Designing an antibody Fv against ribosomal protein eL24

The target is large ribosomal subunit protein eL24: MEKRKCSFCGVAIEQGTGKLYARKDGTVFYFCSSKCQRNLNLGRIPRKVRWTEAGRKARGKAAK

The starting Fv, with VH and VL each numbered sequentially, is: VH: EVKLVESGGGLVKPGGSLKLSCAASGFSVDDYFMSWVRQTADKRLEWVASIGMFGGPIYSGSVKGRFTISRDIARNILYLQMSSLRSEDTAMYYCARSSDLDGYFEHWGQGTLVTVSS VL: DVVVTQTPLSLPVSLGDQASISCRSSEVDDDSDEYTDVEWYLQKPGQSPKLLIYKSSDRFPGVPDRFSGSGSGTDFTLKISRVEAEDLGVYYCFDVLYGSRKFGGGTKLEIK

The predicted pose of the binder on its target:
């Protein structure tokens, strides 16, 4: 099984856990927790948040 | 083709109300983070309000409590209900669609002019 | 909350010149768990703004390579290596933090 990652923080999600949202065009978002869903609803951008996988990667890119 | 068309602008007196509409085509308004951005005569741009895929509107401090962003999913329209209008609310109002999760405005309408004047 | 400042406000040039525009985007509170990075938009006369650069340095598809973005931390720069007539207009930097969204004040690129 492919590992699903949280669309906000990037943490791997065990099958059968977390939250799933399917867009009308077939794009799927996964959330490991209500915190990550709430952060998306607040308009926060994952790559700009220090504690997400995307944020850690962007910090490395910004330093270079 | 993604298209955004704003309407509902006009002349209104201070303290008045106005409801702006943004008709969207080529995508569903509840599939994207949707925003209103305004431009004053001096060409300054100011973010006004947004509403995301899960609802949960957010507002700039300058309009919080006076403006309400909403949408009609069946008609595919984004709204901005403006109340307690002030002269500083005079601007061209743009509807914009953001990229997935990156936050930049990838599609803009042509704008609708709101003039607040005594 | 985010503060975005942009200089200069007006940048007169001759065609073929190099142009450089500065943007500072900084968090007002120091307990932020967010990074700054900026987008650059161009608004040509009579048009809506269009994206040029995102993530501070990535050119949006179709943007000529004479446009380059750089910077990190709080200080960012847009450079145009050889200004063409189609490049004239108002340039804006933009940042998103804490659900807040702020544009710089704009830089008008115009002919001397």
């Amino acid at each position: 099984m492919e590992k699903r990652k949280c669309s906000f923080c990037g943490v791997a999600i065990e099958q059968g856990t977390g939250k799933l949202y399917a867009r009308k065009d077939g794009t799927v978002f996964y959330f490991c927790s209500s915190k990550c869903q709430r952060n998306l609803n607040l308009g926060r951008i994952p790559r700009k948040v220090r504690w997400t996988e995307a944020g850690r990667k962007a910090r490395g890119k910004a330093a270079k | 083709e993604v298209k955004l068309v704003e309407s509902g602008g006009g002349l209104v007196k201070p303290g008045g109300s106005l409801k702006l509409s943004c008709a969207a085509s080529g995508f569903s308004v509840d599939d994207y983070f949707m925003s209103w951005v305004r431009q004053t005569a001096d060409k300054r741009l100011e973010w006004v309000a947004s509403i995301g895929m899960f609802g949960g509107p957010i507002y700039s401090g300058s309009v919080k409590g006076r403006f309400t962003i909403s949408r009609d999913i069946a008609r595919n329209i984004l709204y901005l209900q403006m109340s307690s209008l002030r002269s500083e609310d005079t601007a061209m109002y743009y509807c914009a669609r953001s990229s997935d999760l990156d936050g930049y405005f990838e599609h803009w309408g042509q704008g609708t002019l709101v003039t607040v004047s005594s | 909350d985010v503060v975005v400042t942009q200089t200069p406000l007006s940048l007169p040039v001759s065609l073929g010149d190099q142009a450089s525009i500065s943007c500072r985007s900084s968090e007002v509170d120091d307990d932020s768990d967010e990074y700054t990075d900026v987008e650059w938009y161009l608004q040509k006369p009579g048009q809506s703004p269009k994206l040029l650069i995102y993530k501070s340095s990535d050119r949006f598809p179709g943007v000529p390579d004479r446009f380059s973005g750089s910077g990190s931390g709080t200080d960012f720069t847009l450079k145009i290596s050889r200004v063409e007539a189609e490049d004239l207009g108002v340039y804006y930097c933009f940042d998103v933090l804490y659900g807040s969204r702020k544009f710089g004040g704009g830089t008008k690129l115009e002919i001397k």

Every structure here is computed rather than measured, as is every verdict on whether binding rises, falls or holds.

The starting Fv is our template, the design to beat. Its VH D31 lies against target R23 and K24, hydrogen bonding to R23 through its own backbone and also to the backbone of K24. VH L101 only grazes target S7, F29, L40, I45 and P46. Would the swaps VH D31L and VH L101P be a step backward? Yes, predicted binding worsens greatly, and no reliable bound structure emerges. Leucine cannot make a side-chain hydrogen bond, and proline may distort CDR-H3, so either could be responsible.

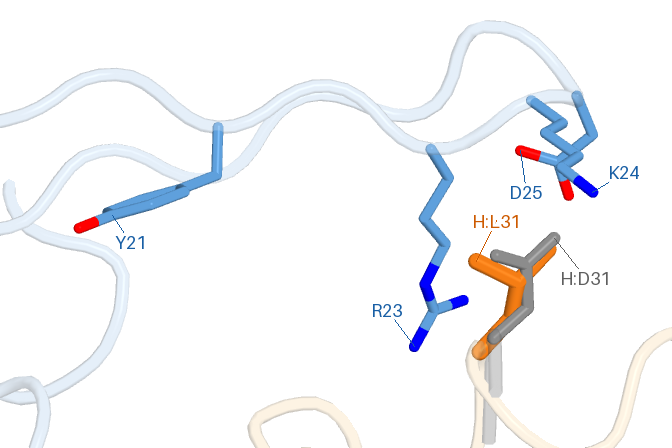
VH D31L is shown near target Y21, R23, K24 and D25, with the old side chain gray, the new one orange and target residues blue. Only one of the repeated predictions is pictured each time, with dashes for its possible hydrogen bonds; the text counts only contacts that most of the models share.

VH F54 in CDR-H2 nestles against target Y21, F31, Q37 and N41, while VL D95 in CDR-L3 forms a salt bridge with target K48. Do VH F54V and VL D95A leave binding unchanged? No, computed binding drops steeply, and the candidate cannot be placed on the target with confidence. Valine may be too small for that partly aromatic patch, and alanine has no charge to offer the lysine.

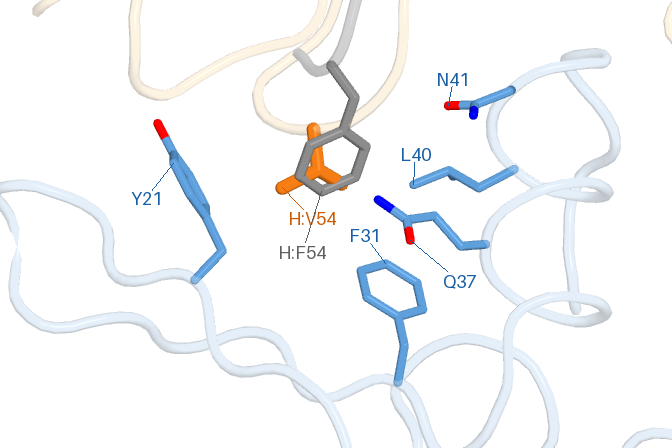
VH F54V is shown with target Y21, F31, Q37, L40 and N41.

Return to VH D31, bonded to target R23 and K24, and the loosely touching VH L101, and add VL S32, which brushes target R50. Could VH D31S, VH L101Y and VL S32G weaken the interaction? Yes, it is predicted to be much weaker. The backbone of VL G32 gains a hydrogen bond to target R50, but VH S31 makes no lasting contact and VH Y101 only skims target S7, I45 and P46. VH D30 also loses its salt bridge to target K24, suggesting that the hold of CDR-H1 has loosened.

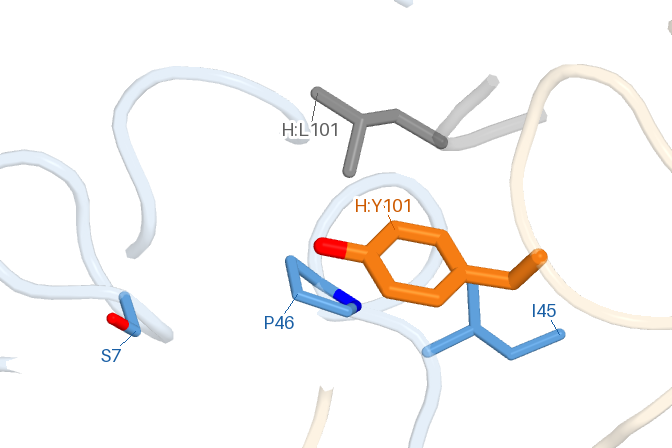
VH L101Y is shown near target S7, I45 and P46, with the old binder overlaid on the new pose.

VH Y32 rests against target R23, and VH F54 covers the patch around target Y21 and F31. Would VH Y32T with VH F54D strengthen the grip? No, the modelled grip is far weaker, with no dependable pose to inspect. Both swaps remove an aromatic ring, and lost packing is a plausible cause. Although the target is rich in positive charge, this particular patch offers aspartate no obvious partner.

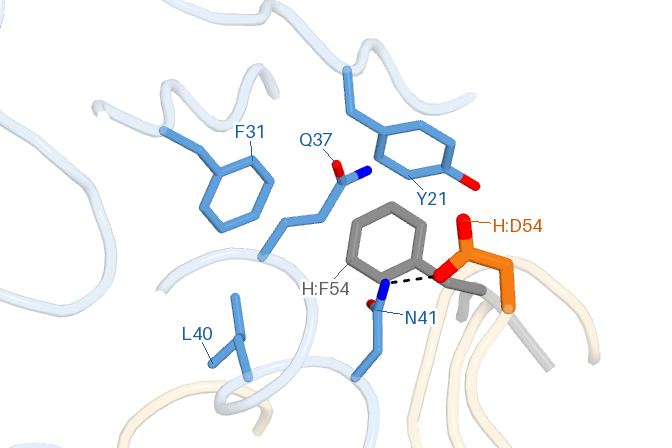
VH F54D is shown with target Y21, F31, Q37, L40 and N41.

VH D30 pairs with the charge of target K24, and VL S32 lightly touches target R50. Would VH D30T with VL S32G set the binder back? Yes, predicted binding worsens. VL G32 again bonds to target R50 through its backbone, but VH T30 merely grazes target Y21 and K24, and VH S28 slips off K24. The lost charge pair probably costs more than the new bond returns.

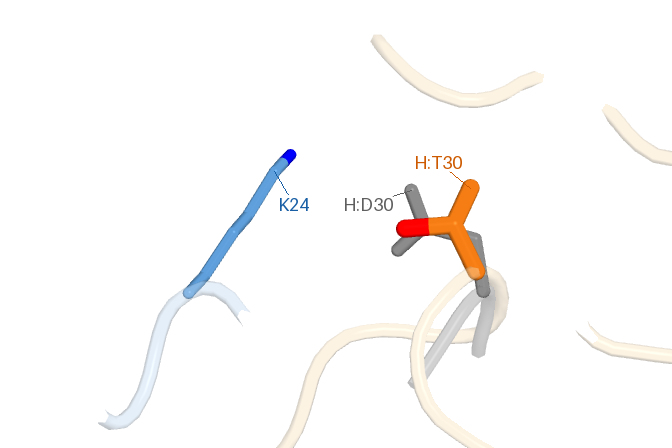
VH D30T is shown beside target K24.

VH G103 in CDR-H3 hardly reaches target I45, whereas VL D95 holds a salt bridge to target K48. Is binding unchanged by VH G103P and VL D95G? No, it falls sharply in the prediction, and no trustworthy complex results. This is another heavy loss with the VL 95 acid removed, but proline could do its own damage by restricting a backbone that glycine leaves free.

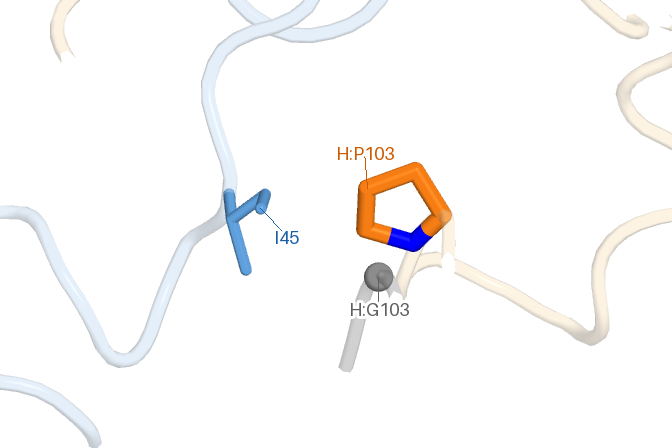
VH G103P is shown beside target I45.

VL D33 in CDR-L1 forms a salt bridge with target R44, bonds backbone to backbone with R50, and both hydrogen bonds to and leans on W51. VH G56 and VH G103 just brush target N41 and I45, respectively. Could VH G56S, VH G103R and VL D33E weaken the interaction? Yes, the expected loss is large.

Yet VH S56 gains a hydrogen bond to target N41, and VH R103 bonds to the backbone of target L40 and presses on I45. VL E33 keeps the polar contacts but gives up the packing against target W51. Elsewhere, VH D102 trades its backbone bond to target R47 for packing, VL E34 stops packing against target R44, and VH S28 leaves target K24. The new contacts may come at the price of disturbing established ones.

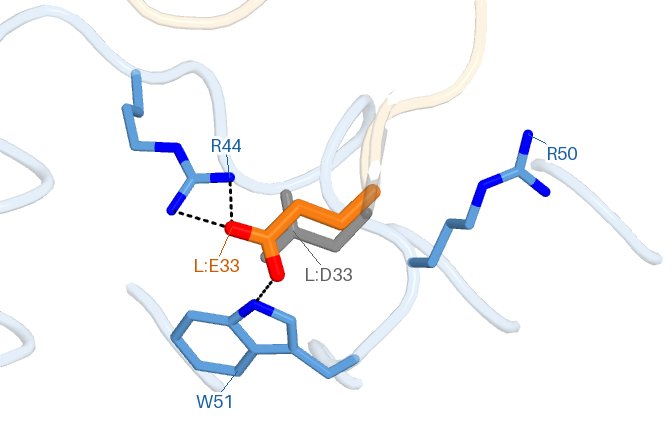
VL D33E is shown with target R44, R50 and W51.

VH D31 holds target R23 and K24, VH D102 makes a salt bridge and a backbone hydrogen bond with target R47, and VL R101 bonds to the backbone of target G43. Would VH D31Y, VH D102H and VL R101Y tighten the grip? No, it is computed to weaken greatly. VH Y31 lies against target D25 and T27 instead, while VH H102 and VL Y101 scarcely touch the target. VH S28, D30 and Y32 also lose their contacts with the target's R23 and K24 stretch. Extra packing by VH F54 and VL Y35 apparently cannot make up for the lost polar contacts.

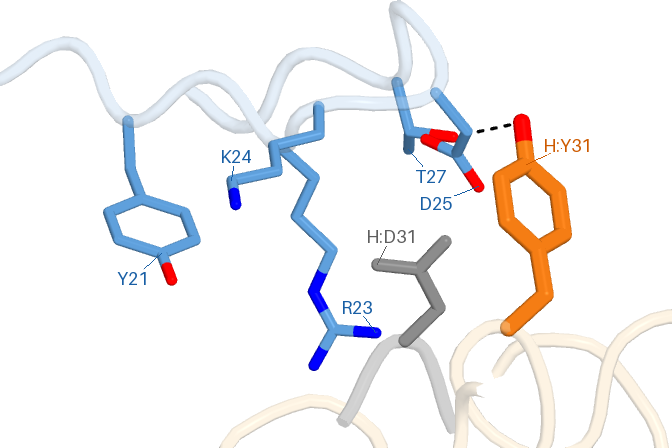
VH D31Y is shown with target Y21, R23, K24, D25 and T27.

VL D37 forms salt bridges with target R47 and K48, and also meets K48 through packing and a backbone hydrogen bond. VL V96 rests on target I45, its backbone bonding to K48. Would VL D37E with VL V96A be a step backward? No, it is a predicted step forward, and this candidate becomes the template.

VL E37 lies against target R47 and K48 but bridges only to R47, and VL A96 keeps just the backbone bond. VH D102 gains packing against target R47, and VL Y98 against target L42. However, VL E39 loses its salt bridge to target R47, and the like charge of VL K55 sits close to that arginine. These mixed changes do not readily explain the gain.

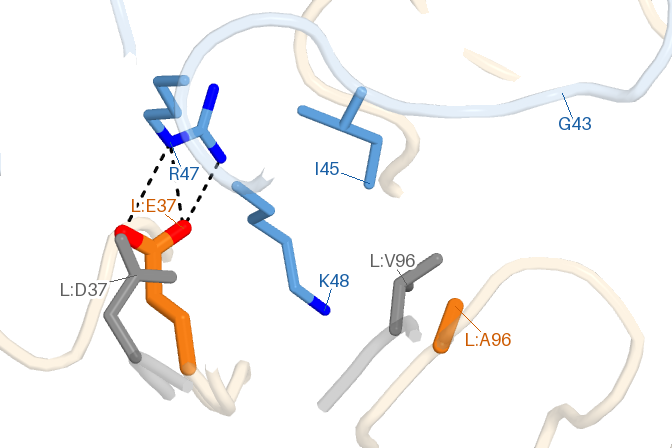
VL D37E and VL V96A are shown with target G43, I45, R47 and K48.

In this template, VH I58 only skims target L42, VH F105 has no steady contact, and VL E37 bridges to target R47. Do VH I58Q, VH F105I and the reversal VL E37D leave binding unchanged? No, predicted binding goes up, and the candidate becomes the template, with VL A96 retained.

VH Q58 rests on target L42 and hydrogen bonds to its backbone, which an isoleucine side chain cannot do. VL D37 recovers its salt bridge and backbone bond to target K48, the close approach of like charges at VL K55 disappears, and VH M53 reaches target Y21, though VH D102 loses its added packing. VH I105 stays out of contact. The polar gains are a likely reason, and the reversal hints that VL V96A was the useful swap before, although neither idea is tested alone.

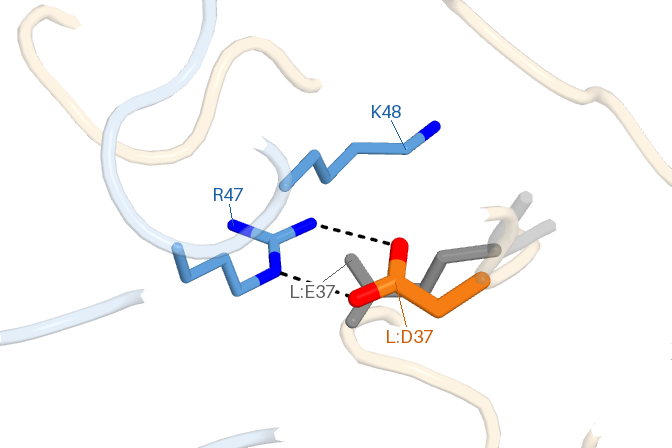
VL E37D is shown with target R47 and K48.

VH S28 now touches and hydrogen bonds to target K24. VL Y35 lies across target K48, R50, G55 and R59, bonding backbone to backbone with K48. Could VH S28T and VL Y35F weaken the interaction? That is unlikely, as predicted binding stays about the same, and the template is kept. VH T28 retains the packing without the hydrogen bond. VL F35 preserves the tyrosine's contacts and adds target R47 and A58, suggesting that the ring and backbone matter more here than the hydroxyl.

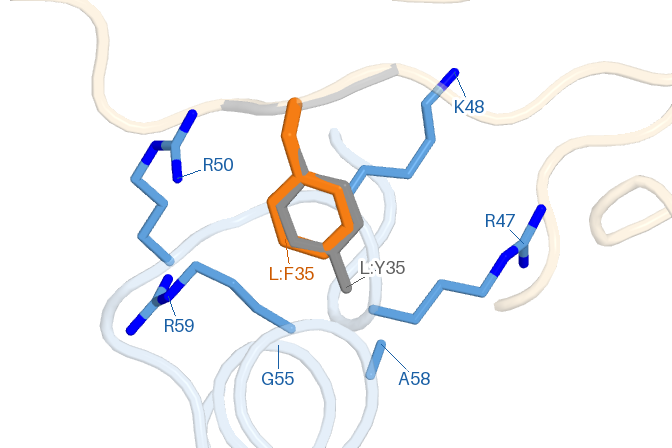
VL Y35F is shown with target R47, K48, R50, G55, A58 and R59.

VH L101 sits loosely by target S7, L40, I45, P46 and R47, VH G103 grazes target I45, and VL R101 now bonds to the backbone of target L42. Would VH L101I, VH G103F and VL R101V strengthen the grip? No, the modelled grip is much weaker.

VH I101 does settle against target F29 and P46, and VH F103 against target I45, while VH D102 and VL E39 regain contacts with target R47. But VL V101 loses touch with the target, and packing is lost between VH M53 and target Y21 and between VL D37 and target K48. The missing arginine bond or crowding at VH 103 may outweigh the added hydrophobic contact.

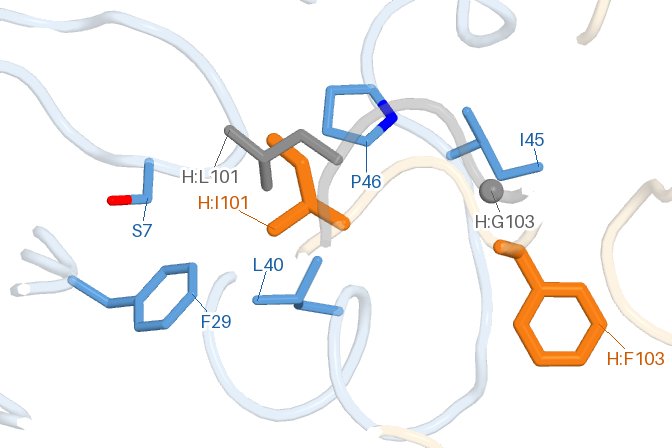
VH L101I and VH G103F are shown with target S7, F29, L40, I45 and P46.

The backbone of VH G55 hydrogen bonds to target N41, and VH G103 lies at the edge of target I45. Would VH G55L with VH G103S be a step backward? Yes, a large one in the prediction, leaving the bound arrangement uncertain. Glycine allows tight turns that other residues resist, so either loop may lose its shape.

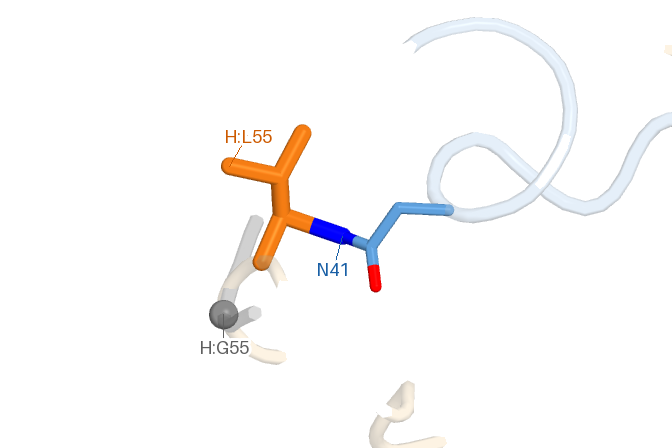
VH G55L is shown beside target N41.

VL D37 pairs with target R47 and K48, while VH G103 has only its faint contact with target I45. Do VH G103R and VL D37H leave binding as it is? No, computed binding plunges, and no convincing pose is found. Histidine cannot supply the negative charge, and arginine may crowd CDR-H3. Proline, arginine, phenylalanine and serine at VH 103 all accompany large predicted losses, though always alongside other swaps.

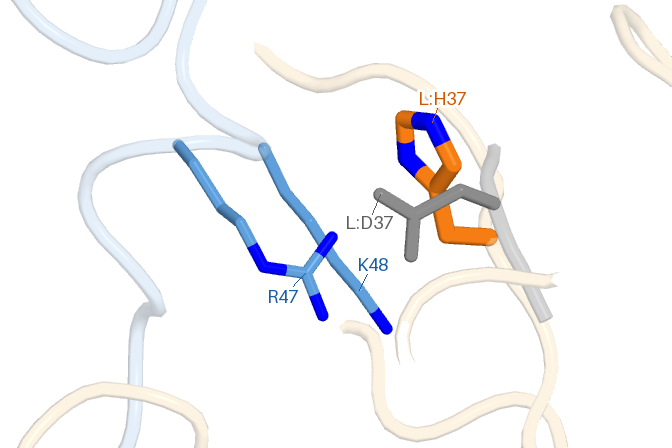
VL D37H is shown with target R47 and K48.

VH D31 still leans on target R23 and hydrogen bonds with it and with the backbone of K24, while VH S98 in CDR-H3 makes no steady contact. Could VH D31E and VH S98H weaken the interaction? That is unlikely, since they are predicted to strengthen it, and both swaps enter the template. VH E31 keeps the aspartate's contacts, as serine and tyrosine do not, and VH H98 has no steady contact either. An acid seems to suit VH 31, but the contacts do not explain the improvement.

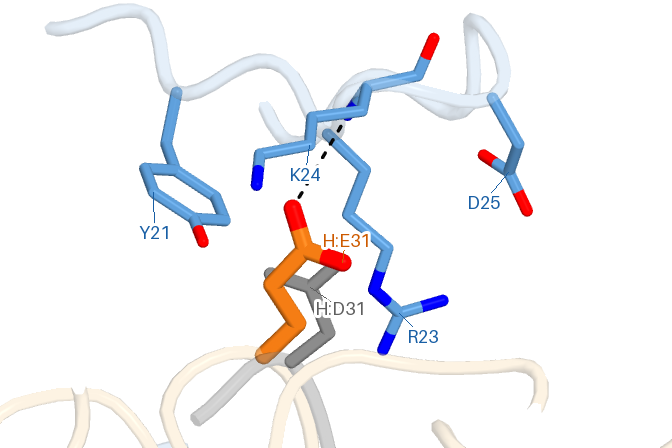
VH D31E is shown with target Y21, R23, K24 and D25.

This candidate is the best overall and is predicted to bind far better than the start, with a confidently modelled interface. It carries VH D31E, VH I58Q, VH S98H, VH F105I and VL V96A: VH: EVKLVESGGGLVKPGGSLKLSCAASGFSVDEYFMSWVRQTADKRLEWVASIGMFGGPQYSGSVKGRFTISRDIARNILYLQMSSLRSEDTAMYYCARHSDLDGYIEHWGQGTLVTVSS VL: DVVVTQTPLSLPVSLGDQASISCRSSEVDDDSDEYTDVEWYLQKPGQSPKLLIYKSSDRFPGVPDRFSGSGSGTDFTLKISRVEAEDLGVYYCFDALYGSRKFGGGTKLEIK

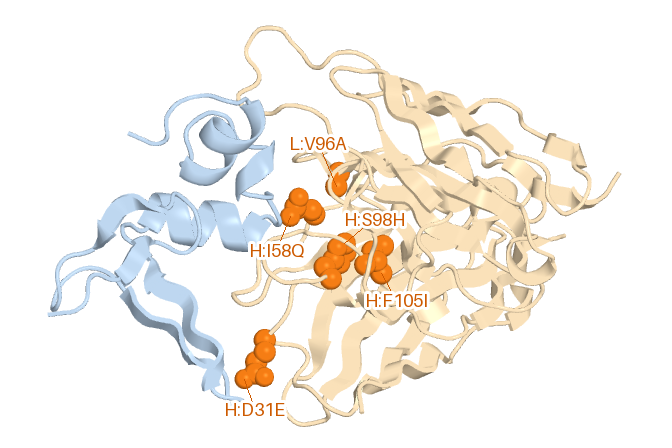
The whole final complex is shown with the target pale blue, the binder pale orange and the side chains that differ from the start as orange spheres.

The predictions favor a binder that meets this target's basic residues with well-placed acids: VH D100 for target R23, VH D102 for R47, VL D33 and E34 for R44, VL D37 for R47 and K48, and VL D95 for K48. They also favor an acid at VH 31 to hydrogen bond with the backbone of target K24.

Around those charges, the favored designs put aromatic rings at VH 32 against target R23, at VH 54 against target Y21 and F31, and at VL 35, where tyrosine and phenylalanine appear to serve equally. VH Q58 and VL R101 offer hydrogen bonds to the backbone of target L42, and a small alanine suffices at VL 96.

Because the swaps come in groups, each preference remains an inference. Taken together, the predictions argue against neutralizing the interface acids, stripping the VH aromatic rings, or replacing the glycines at VH 55 and VH 103, even when a larger side chain would touch more of the target.